# Side-chain replacements in a nanobody against a bacterial DUF3303 protein

A surface that mixes charged and greasy groups poses a chemical problem: a binder must cover the nonpolar parts without leaving charges cut off from water and unpaired. This site on a bacterial DUF3303 domain-containing protein combines a helix bearing lysines and glutamates with strands and loops rich in proline and methionine. The binder is a nanobody of 116 residues. All structures and outcomes here are computed predictions, not measurements.

Target: MGLVVAPVLKGMEEEWKNWILKMKGEKKKDWDELNKRYSLTRHDVWAVETPNGLMAVVLHEGPGAESFMHDVAVSDHPIDILMKENIEKCHGMDMNAPPSGPMPEKLI

Starting nanobody: EVQLVESGGGLVQAGGSLGLSCSASGLIFSLVLMGWYRQAPGKQREFVARILRSGRAYYADTVKGRFTISRDNAKNTVYLQMNSLKPEDTAVYYCSSQDENYIEYWGQGTLVTVSS

Computed backbone of the complex, before any changes:
């Protein structure tokens, strides 16, 4: 299981939400194929509005969940590239650089 | 104390070019992302461009192909080259930074006026 908690950068809220809407609609097939390719049984995206801004909460479950963020970062698949670009643009994460923030700790 | 100081704003004719710079102090420049936002009168502040620690750059659709963001880590400076300027590019341009803990810092802004 993998949990990702990341702010949506100021000014990127609409673009981030539009990306999610595309994955629910016109790119739904690509989304489902991505989940199959990485053996994800659950790939949930939540939006949490806070006083300090919009937060994304993403849950990965399945046999591929623990390695998913690494595997997608090195992928050449067209939809994976689009996902990586969205993450970098809207969250400021360097997908090809060492992690720089704390990771959520699972307590139970 | 973190300080971001923009410079290079001014008046330019439509079709012209202008270069902005932003000097950063009080932070470890190589560890932050840098960006440019703008705010036109009566409008909300909007994203213009971002450059990651890796040097990868991202742009708002309205400026792609016309604006270029770059960084010089040795000078603790981020730049915005603006070409093919349009009257709708008129705004106060703000330099921004975000550190590893998602703390955002902002400059005071520099005015760019594009005349028709």
């Amino acid at each position: 299981m993998g949990l990702v908690v990341a702010p949506v950068l100021k000014g990127m809220e609409e673009e981030w939400k539009n990306w999610i809407l595309k994955m629910k609609g016109e790119k739904k097939k690509d989304w489902d194929e991505l989940n199959k390719r990485y053996s994800l049984t659950r790939h949930d995206v939540w939006a949490v509005e806070t006083p300090n801004g919009l937060m994304a909460v993403v849950l990965h479950e399945g046999p591929g969940a623990e390695s998913f963020m690494h595997d997608v970062a090195v992928s050449d698949h067209p939809i994976d590239i689009l996902m990586k670009e969205n993450i970098e643009k809207c969250h400021g994460m360097d997908m090809n650089a060492p992690p720089s923030g704390p990771m959520p700790e699972k307590l139970i | 104390e973190v300080q971001l100081v923009e410079s290079g704003g001014g008046l330019v004719q439509a079709g012209g070019s202008l270069g902005l710079s932003c000097s950063a102090s009080g932070l470890i420049f190589s560890l932050v992302l840098m960006g440019w936002y703008r705010q036109a009168p009566g409008k909300q502040r909007e994203f213009v461009a971002r450059i990651l620690r890796s040097g990868r750059a991202y742009y708002a659709d309205t400026v792609k192909g016309r604006f270029t963001i770059s960084r010089d880590n040795a000078k603790n400076t981020v730049y915005l080259q603006m070409n093919s300027l349009k009257p709708e590019d008129t705004a106060v341009y703000y330099c921004s930074s975000q550190d590893e803990n998602y703390i955002e810092y902002w400059g005071q802004g520099t005015l760019v006026t594009v005349s028709s």

Numbering is sequential along each chain and follows no antibody scheme. Every replacement is in the nanobody, and each mutant is built on and compared with the reference, the best design so far.

## Mutant 1

Tyrosine 58 to valine in CDR2, with tyrosine 102 to isoleucine in CDR3, weakens the modelled interaction. In the reference, Tyr58 lies against the target's Glu85, Glu88 and Lys89 and hydrogen-bonds to Glu88, while Tyr102 rests on target Pro7. The mutant lacks both rings and has no reliable predicted placement. The starting design remains the reference.

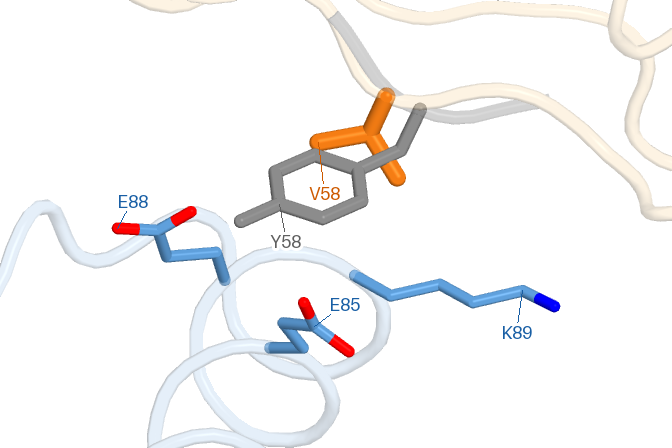
Tyrosine 58 to valine beside target Glu85, Glu88 and Lys89, with the old side chain gray, the new one orange and target residues blue. These views use one predicted model apiece and draw its polar contacts as dashes; the description keeps to bonds found in a majority of the models.

## Mutant 2

Leucine 52 to phenylalanine and tyrosine 102 to phenylalanine together score far below the reference. Leu52, in CDR2, sits against the target's Glu88 and Gly92. One replacement adds bulk there and the other removes a hydroxyl near target Pro7, but the binding geometry is too uncertain to divide the blame.

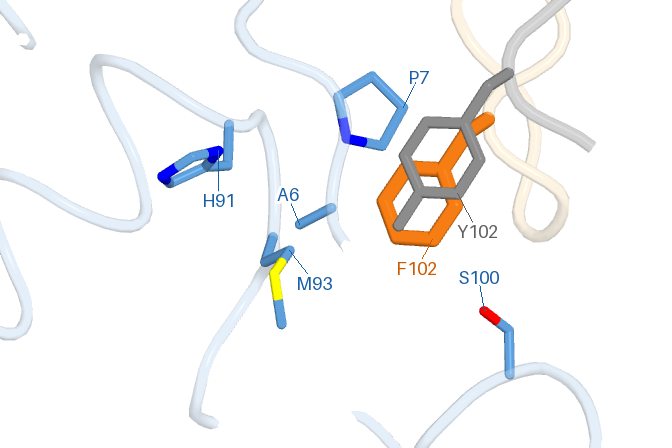
Tyrosine 102 to phenylalanine near target Pro7, His91 and Met93.

## Mutant 3

Arginine 53 to tyrosine with serine 54 to histidine, both in CDR2, is expected to hurt greatly. Arg53 only grazes the target's Asp94, Pro98 and Ser100, and Ser54 grazes Asp94. No dependable complex emerges. Losing a positive charge near the aspartate could matter, as could crowding the loop with rings.

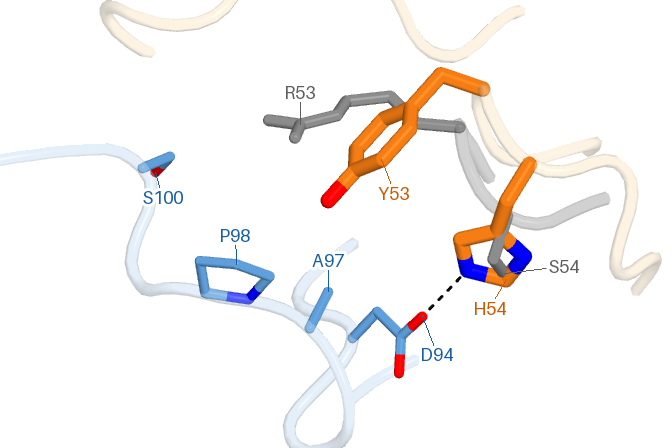
Arginine 53 to tyrosine and serine 54 to histidine near target Asp94, Pro98 and Ser100.

## Mutant 4

With serine 54 to glycine and glutamate 100 to phenylalanine, the modelled interaction gets much weaker. The nanobody's Glu100, in CDR3, just brushes target Ser100, and Ser54 is similarly marginal. These faint contacts do not explain the loss, and the mutant cannot be placed with confidence.

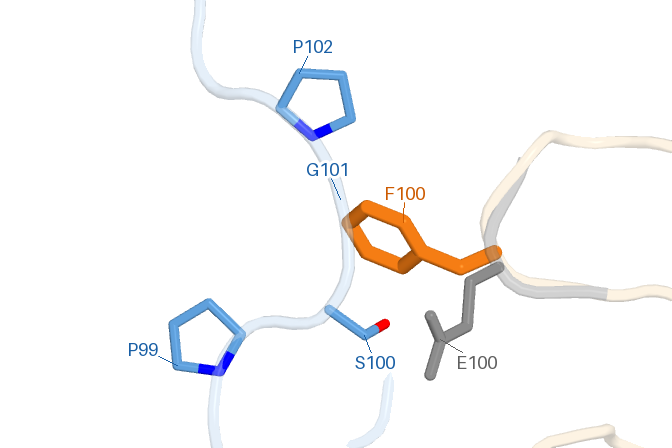
Glutamate 100 to phenylalanine, laid onto the earlier design's pose, near target Pro99, Ser100, Gly101 and Pro102.

## Mutant 5

Leucine 33 to asparagine in CDR1, combined with glutamate 104 to threonine in CDR3, scores far below the reference. Leu33 covers target Gly92, and Glu104 lies at the edge of target Leu9 and Lys10. The mutant's position is unresolved. Either the lost nonpolar cover or the lost charge could contribute.

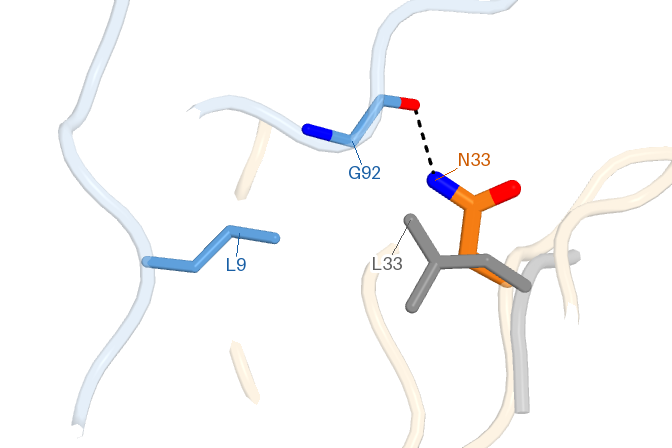
Leucine 33 to asparagine near target Leu9 and Gly92.

## Mutant 6

Glutamate 104 to serine alone makes the modelled interaction much weaker, leaving no trustworthy arrangement of the chains. Glu104 makes little direct contact, but charges attract at a distance, so its carboxylate may still be useful near target Lys10.

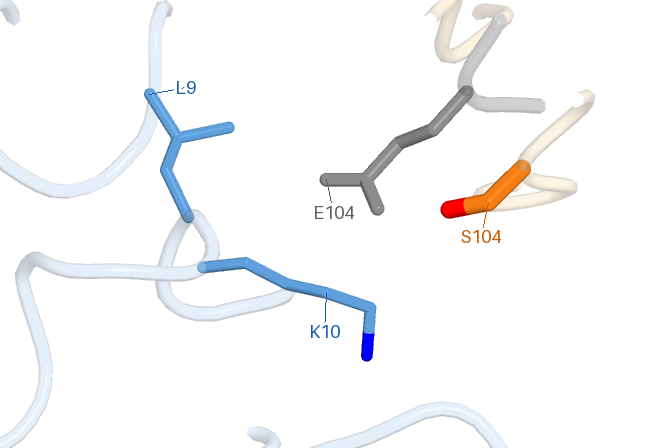
Glutamate 104 to serine beside target Leu9 and Lys10.

## Mutant 7

A large drop in predicted binding follows leucine 52 to lysine with glutamate 100 to tyrosine. Lysine might in principle pair with target Glu88, but it also puts a charge where leucine covers target Gly92. Without a credible docked structure, its effect cannot be separated from that of the CDR3 replacement.

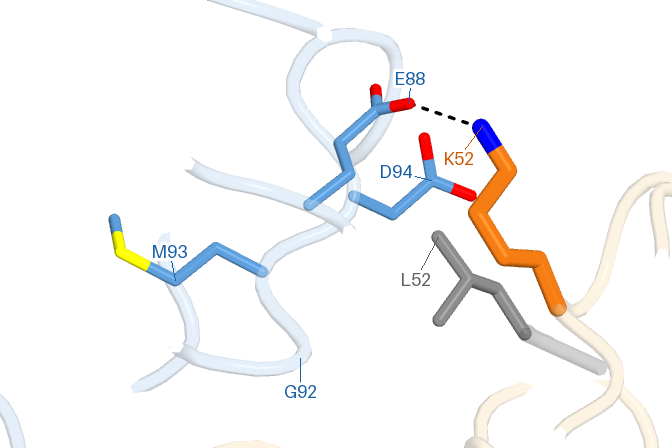
Leucine 52 to lysine among target Glu88, Gly92, Met93 and Asp94.

## Mutant 8

Tyrosine 102 to aspartate is expected to hurt badly. The ring that rests on target Pro7 gives way to a short, charged side chain, and the model finds no convincing fit. A carboxylate is costly to strip of water and probably suits this nonpolar patch poorly.

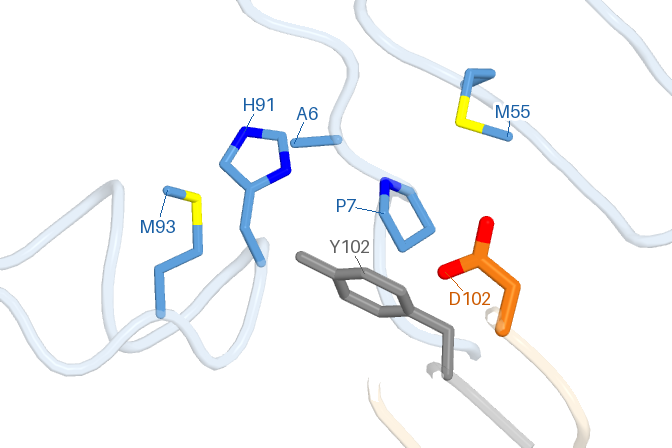
Tyrosine 102 to aspartate near target Pro7, Met55 and Met93.

## Mutant 9

Glutamate 104 to methionine scores below the reference, though less severely than serine does. The placement is again uncertain. Methionine's length may preserve some contact near target Leu9, but both replacements give up the negative charge near target Lys10.

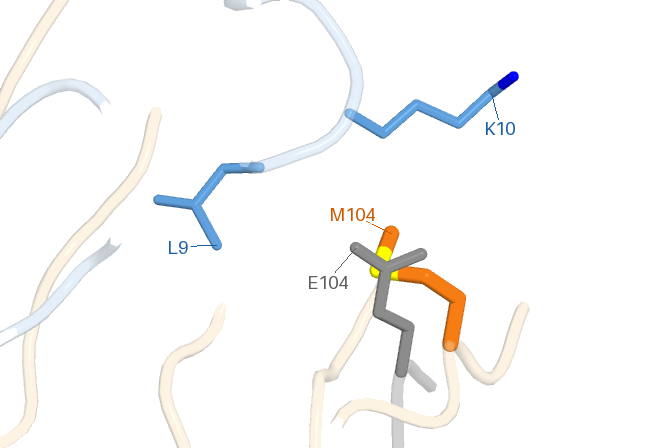
Glutamate 104 to methionine beside target Leu9 and Lys10.

## Mutant 10

On its own, leucine 52 to phenylalanine weakens the modelled interaction. No well-defined complex results, and the rigid ring may fit less easily than leucine against target Glu88 and Gly92. The loss is smaller than in mutant 2, suggesting that phenylalanine at nanobody position 102 adds a cost there.

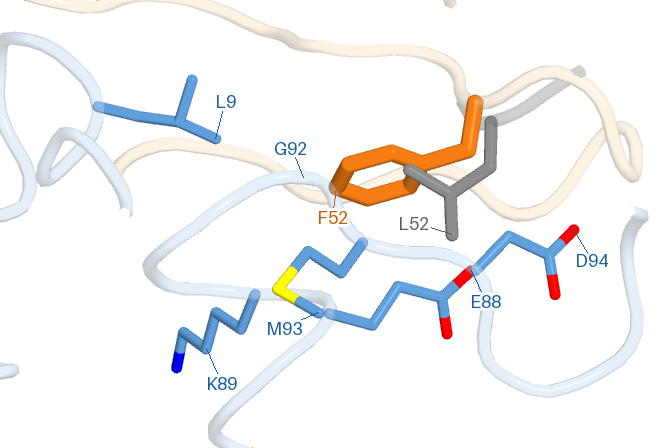
Leucine 52 to phenylalanine near target Glu88, Gly92, Met93 and Asp94.

## Mutant 11

Arginine 53 to leucine plus glutamate 100 to aspartate scores far below the reference. Both original residues make only glancing contacts, and the mutant's orientation is unreliable. As in mutant 3, the positive charge near target Asp94 disappears, but neither mutant isolates that change.

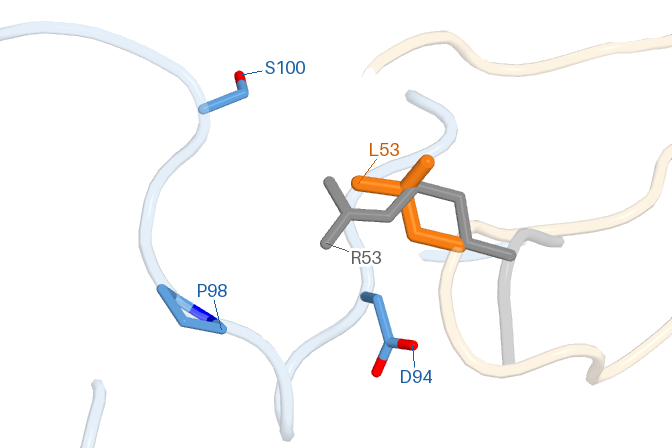
Arginine 53 to leucine near target Asp94, Pro98 and Ser100.

## Mutant 12

Tyrosine 58 to histidine is expected to hurt. Histidine is aromatic but shorter, so it may neither span the target's Glu85, Glu88 and Lys89 nor reproduce the hydrogen bond to Glu88. The predicted structure is too doubtful to confirm this.

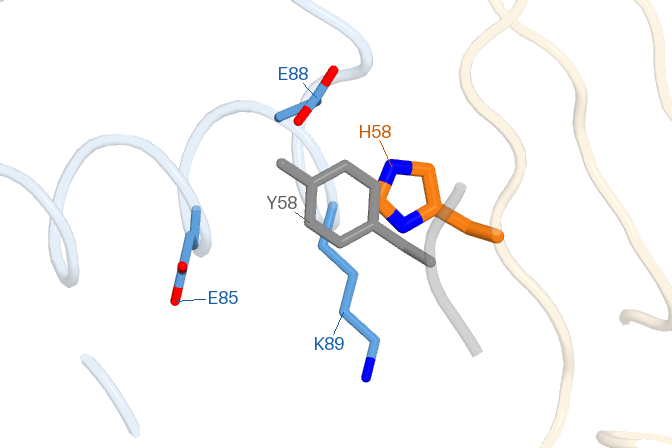
Tyrosine 58 to histidine beside target Glu85, Glu88 and Lys89.

## Mutant 13

Arginine 50 to leucine, in CDR2, makes the modelled interaction much stronger. Arg50 touches target Leu9 and hydrogen-bonds to the backbone of target Lys89. Leu50 gives up that bond and nestles against both residues. The likely explanation is that a compact hydrocarbon suits this spot better than a long, positive side chain close to a lysine. This mutant becomes the reference.

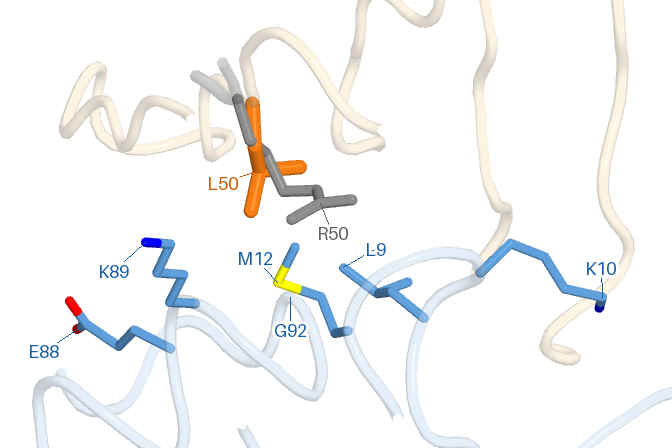
Arginine 50 to leucine among target Leu9, Met12, Lys89 and Gly92.

## Mutant 14

Tyrosine 58 to tryptophan scores below the new reference. Trp58 keeps contact with target Glu88 and Lys89 and adds Glu85, while the nanobody's Arg53 gains a hydrogen bond to the backbone of target Pro98. However, the tyrosine's hydrogen bond to Glu88 is gone, which apparently outweighs the extra contact. Tyr58 stays.

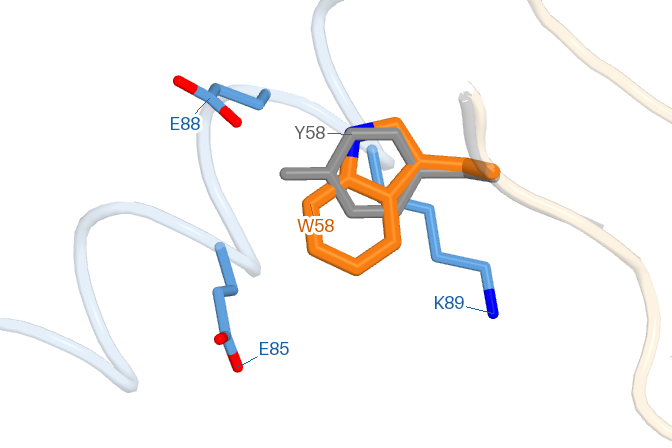
Tyrosine 58 to tryptophan beside target Glu85, Glu88 and Lys89.

## Mutant 15

Glutamine 98 to arginine, in CDR3, is expected to help. In the reference, Gln98 only skims target Leu9 and His91. The longer Arg98 lies along Leu9 and hydrogen-bonds to the backbone of His91, so its reach probably lets it serve both a nonpolar and a polar partner. The reference now carries Leu50 and Arg98.

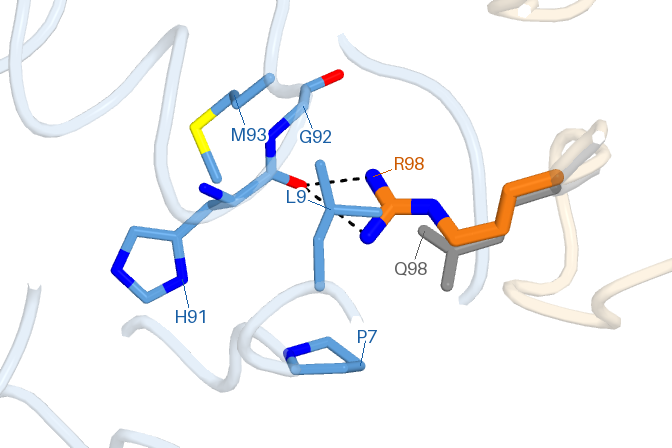
Glutamine 98 to arginine near target Leu9, His91 and Gly92.

## Mutant 16

The modelled interaction gets weaker with arginine 56 to histidine, in CDR2. Arg56 forms salt bridges with target Glu88 and Asp94, despite the nearby positive charge of target Lys84. Short and mostly neutral, His56 scarcely reaches Glu88. The lost bridges seem to matter more than any relief from repulsion, and Arg56 stays.

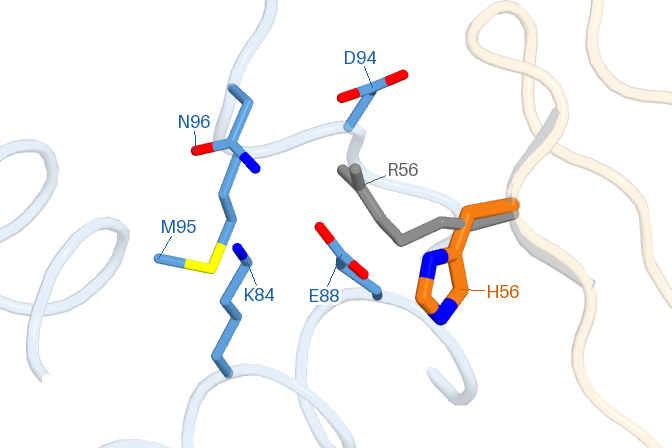
Arginine 56 to histidine near target Lys84, Glu88 and Asp94.

## Mutant 17

Tyrosine 102 to isoleucine scores below the reference. The tyrosine now spans target Pro7 and Pro102, whereas isoleucine reaches only Pro7. The nanobody's Glu100 also loses a backbone hydrogen bond with target Gly101, and Glu104 loses a salt bridge with target Lys10. The broad ring may help seat the whole CDR3 loop, and the replacement is dropped.

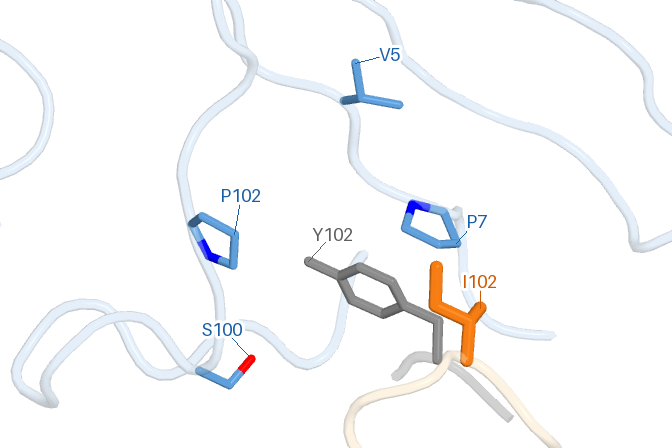
Tyrosine 102 to isoleucine near target Val5, Pro7 and Pro102.

## Mutant 18

Serine 54 to glycine with tyrosine 102 to tryptophan strengthens the modelled interaction. Gly54 loses the serine's side-chain hydrogen bond to target Asp94 but keeps the backbone one. Trp102 retains target Pro7 and Pro102 and extends to Val5 and Met55. Wider nonpolar coverage is a plausible cause, although neither replacement is tested alone. Both are carried forward.

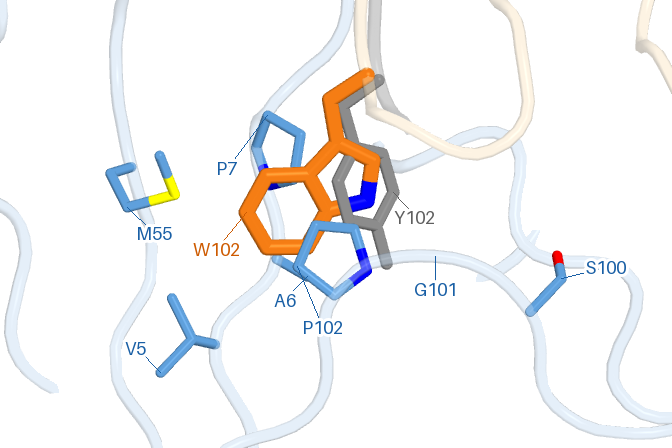
Tyrosine 102 to tryptophan among target Val5, Pro7, Met55 and Pro102.

## What the target wants from a binder

Mutant 18 is the best design overall. It carries Leu50, Gly54, Arg98 and Trp102, scores far above the starting nanobody, and has a confidently predicted interface.

Final nanobody: EVQLVESGGGLVQAGGSLGLSCSASGLIFSLVLMGWYRQAPGKQREFVALILRGGRAYYADTVKGRFTISRDNAKNTVYLQMNSLKPEDTAVYYCSSRDENWIEYWGQGTLVTVSS

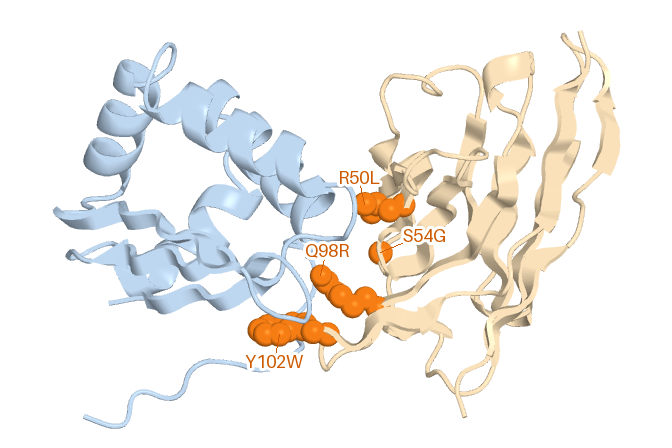
The final complex, with the target pale blue, the nanobody pale orange and the side chains that differ from the start as orange spheres.

Along the target's helix and the loop after it, the predictions favor leucine at nanobody position 50 against Lys89, leucine at 52 over Glu88 and Gly92, and a hydrogen-bonding tyrosine at 58. Arginine suits position 56, where it bridges target Glu88 and Asp94.

In CDR3, they favor a long hydrogen-bond donor at 98 that reaches the backbone of target His91, and glutamate at 104 opposite target Lys10. Position 102 appears to need a broad aromatic ring over the target's Val5, Pro7, Met55 and Pro102. The nanobody's framework also contributes, though untested here: Tyr37 and Trp106 meet target Lys10, and Phe47 meets target Met12 and Lys89.

The predictions argue against arginine at nanobody position 50, phenylalanine at 52, histidine at 56, histidine or tryptophan at 58, aspartate or isoleucine at 102, and loss of the charge at 104. Lightly contacting residues such as Arg53 and Glu100 also deserve caution, since every mutant that replaces either scores far lower, though always with a second replacement present.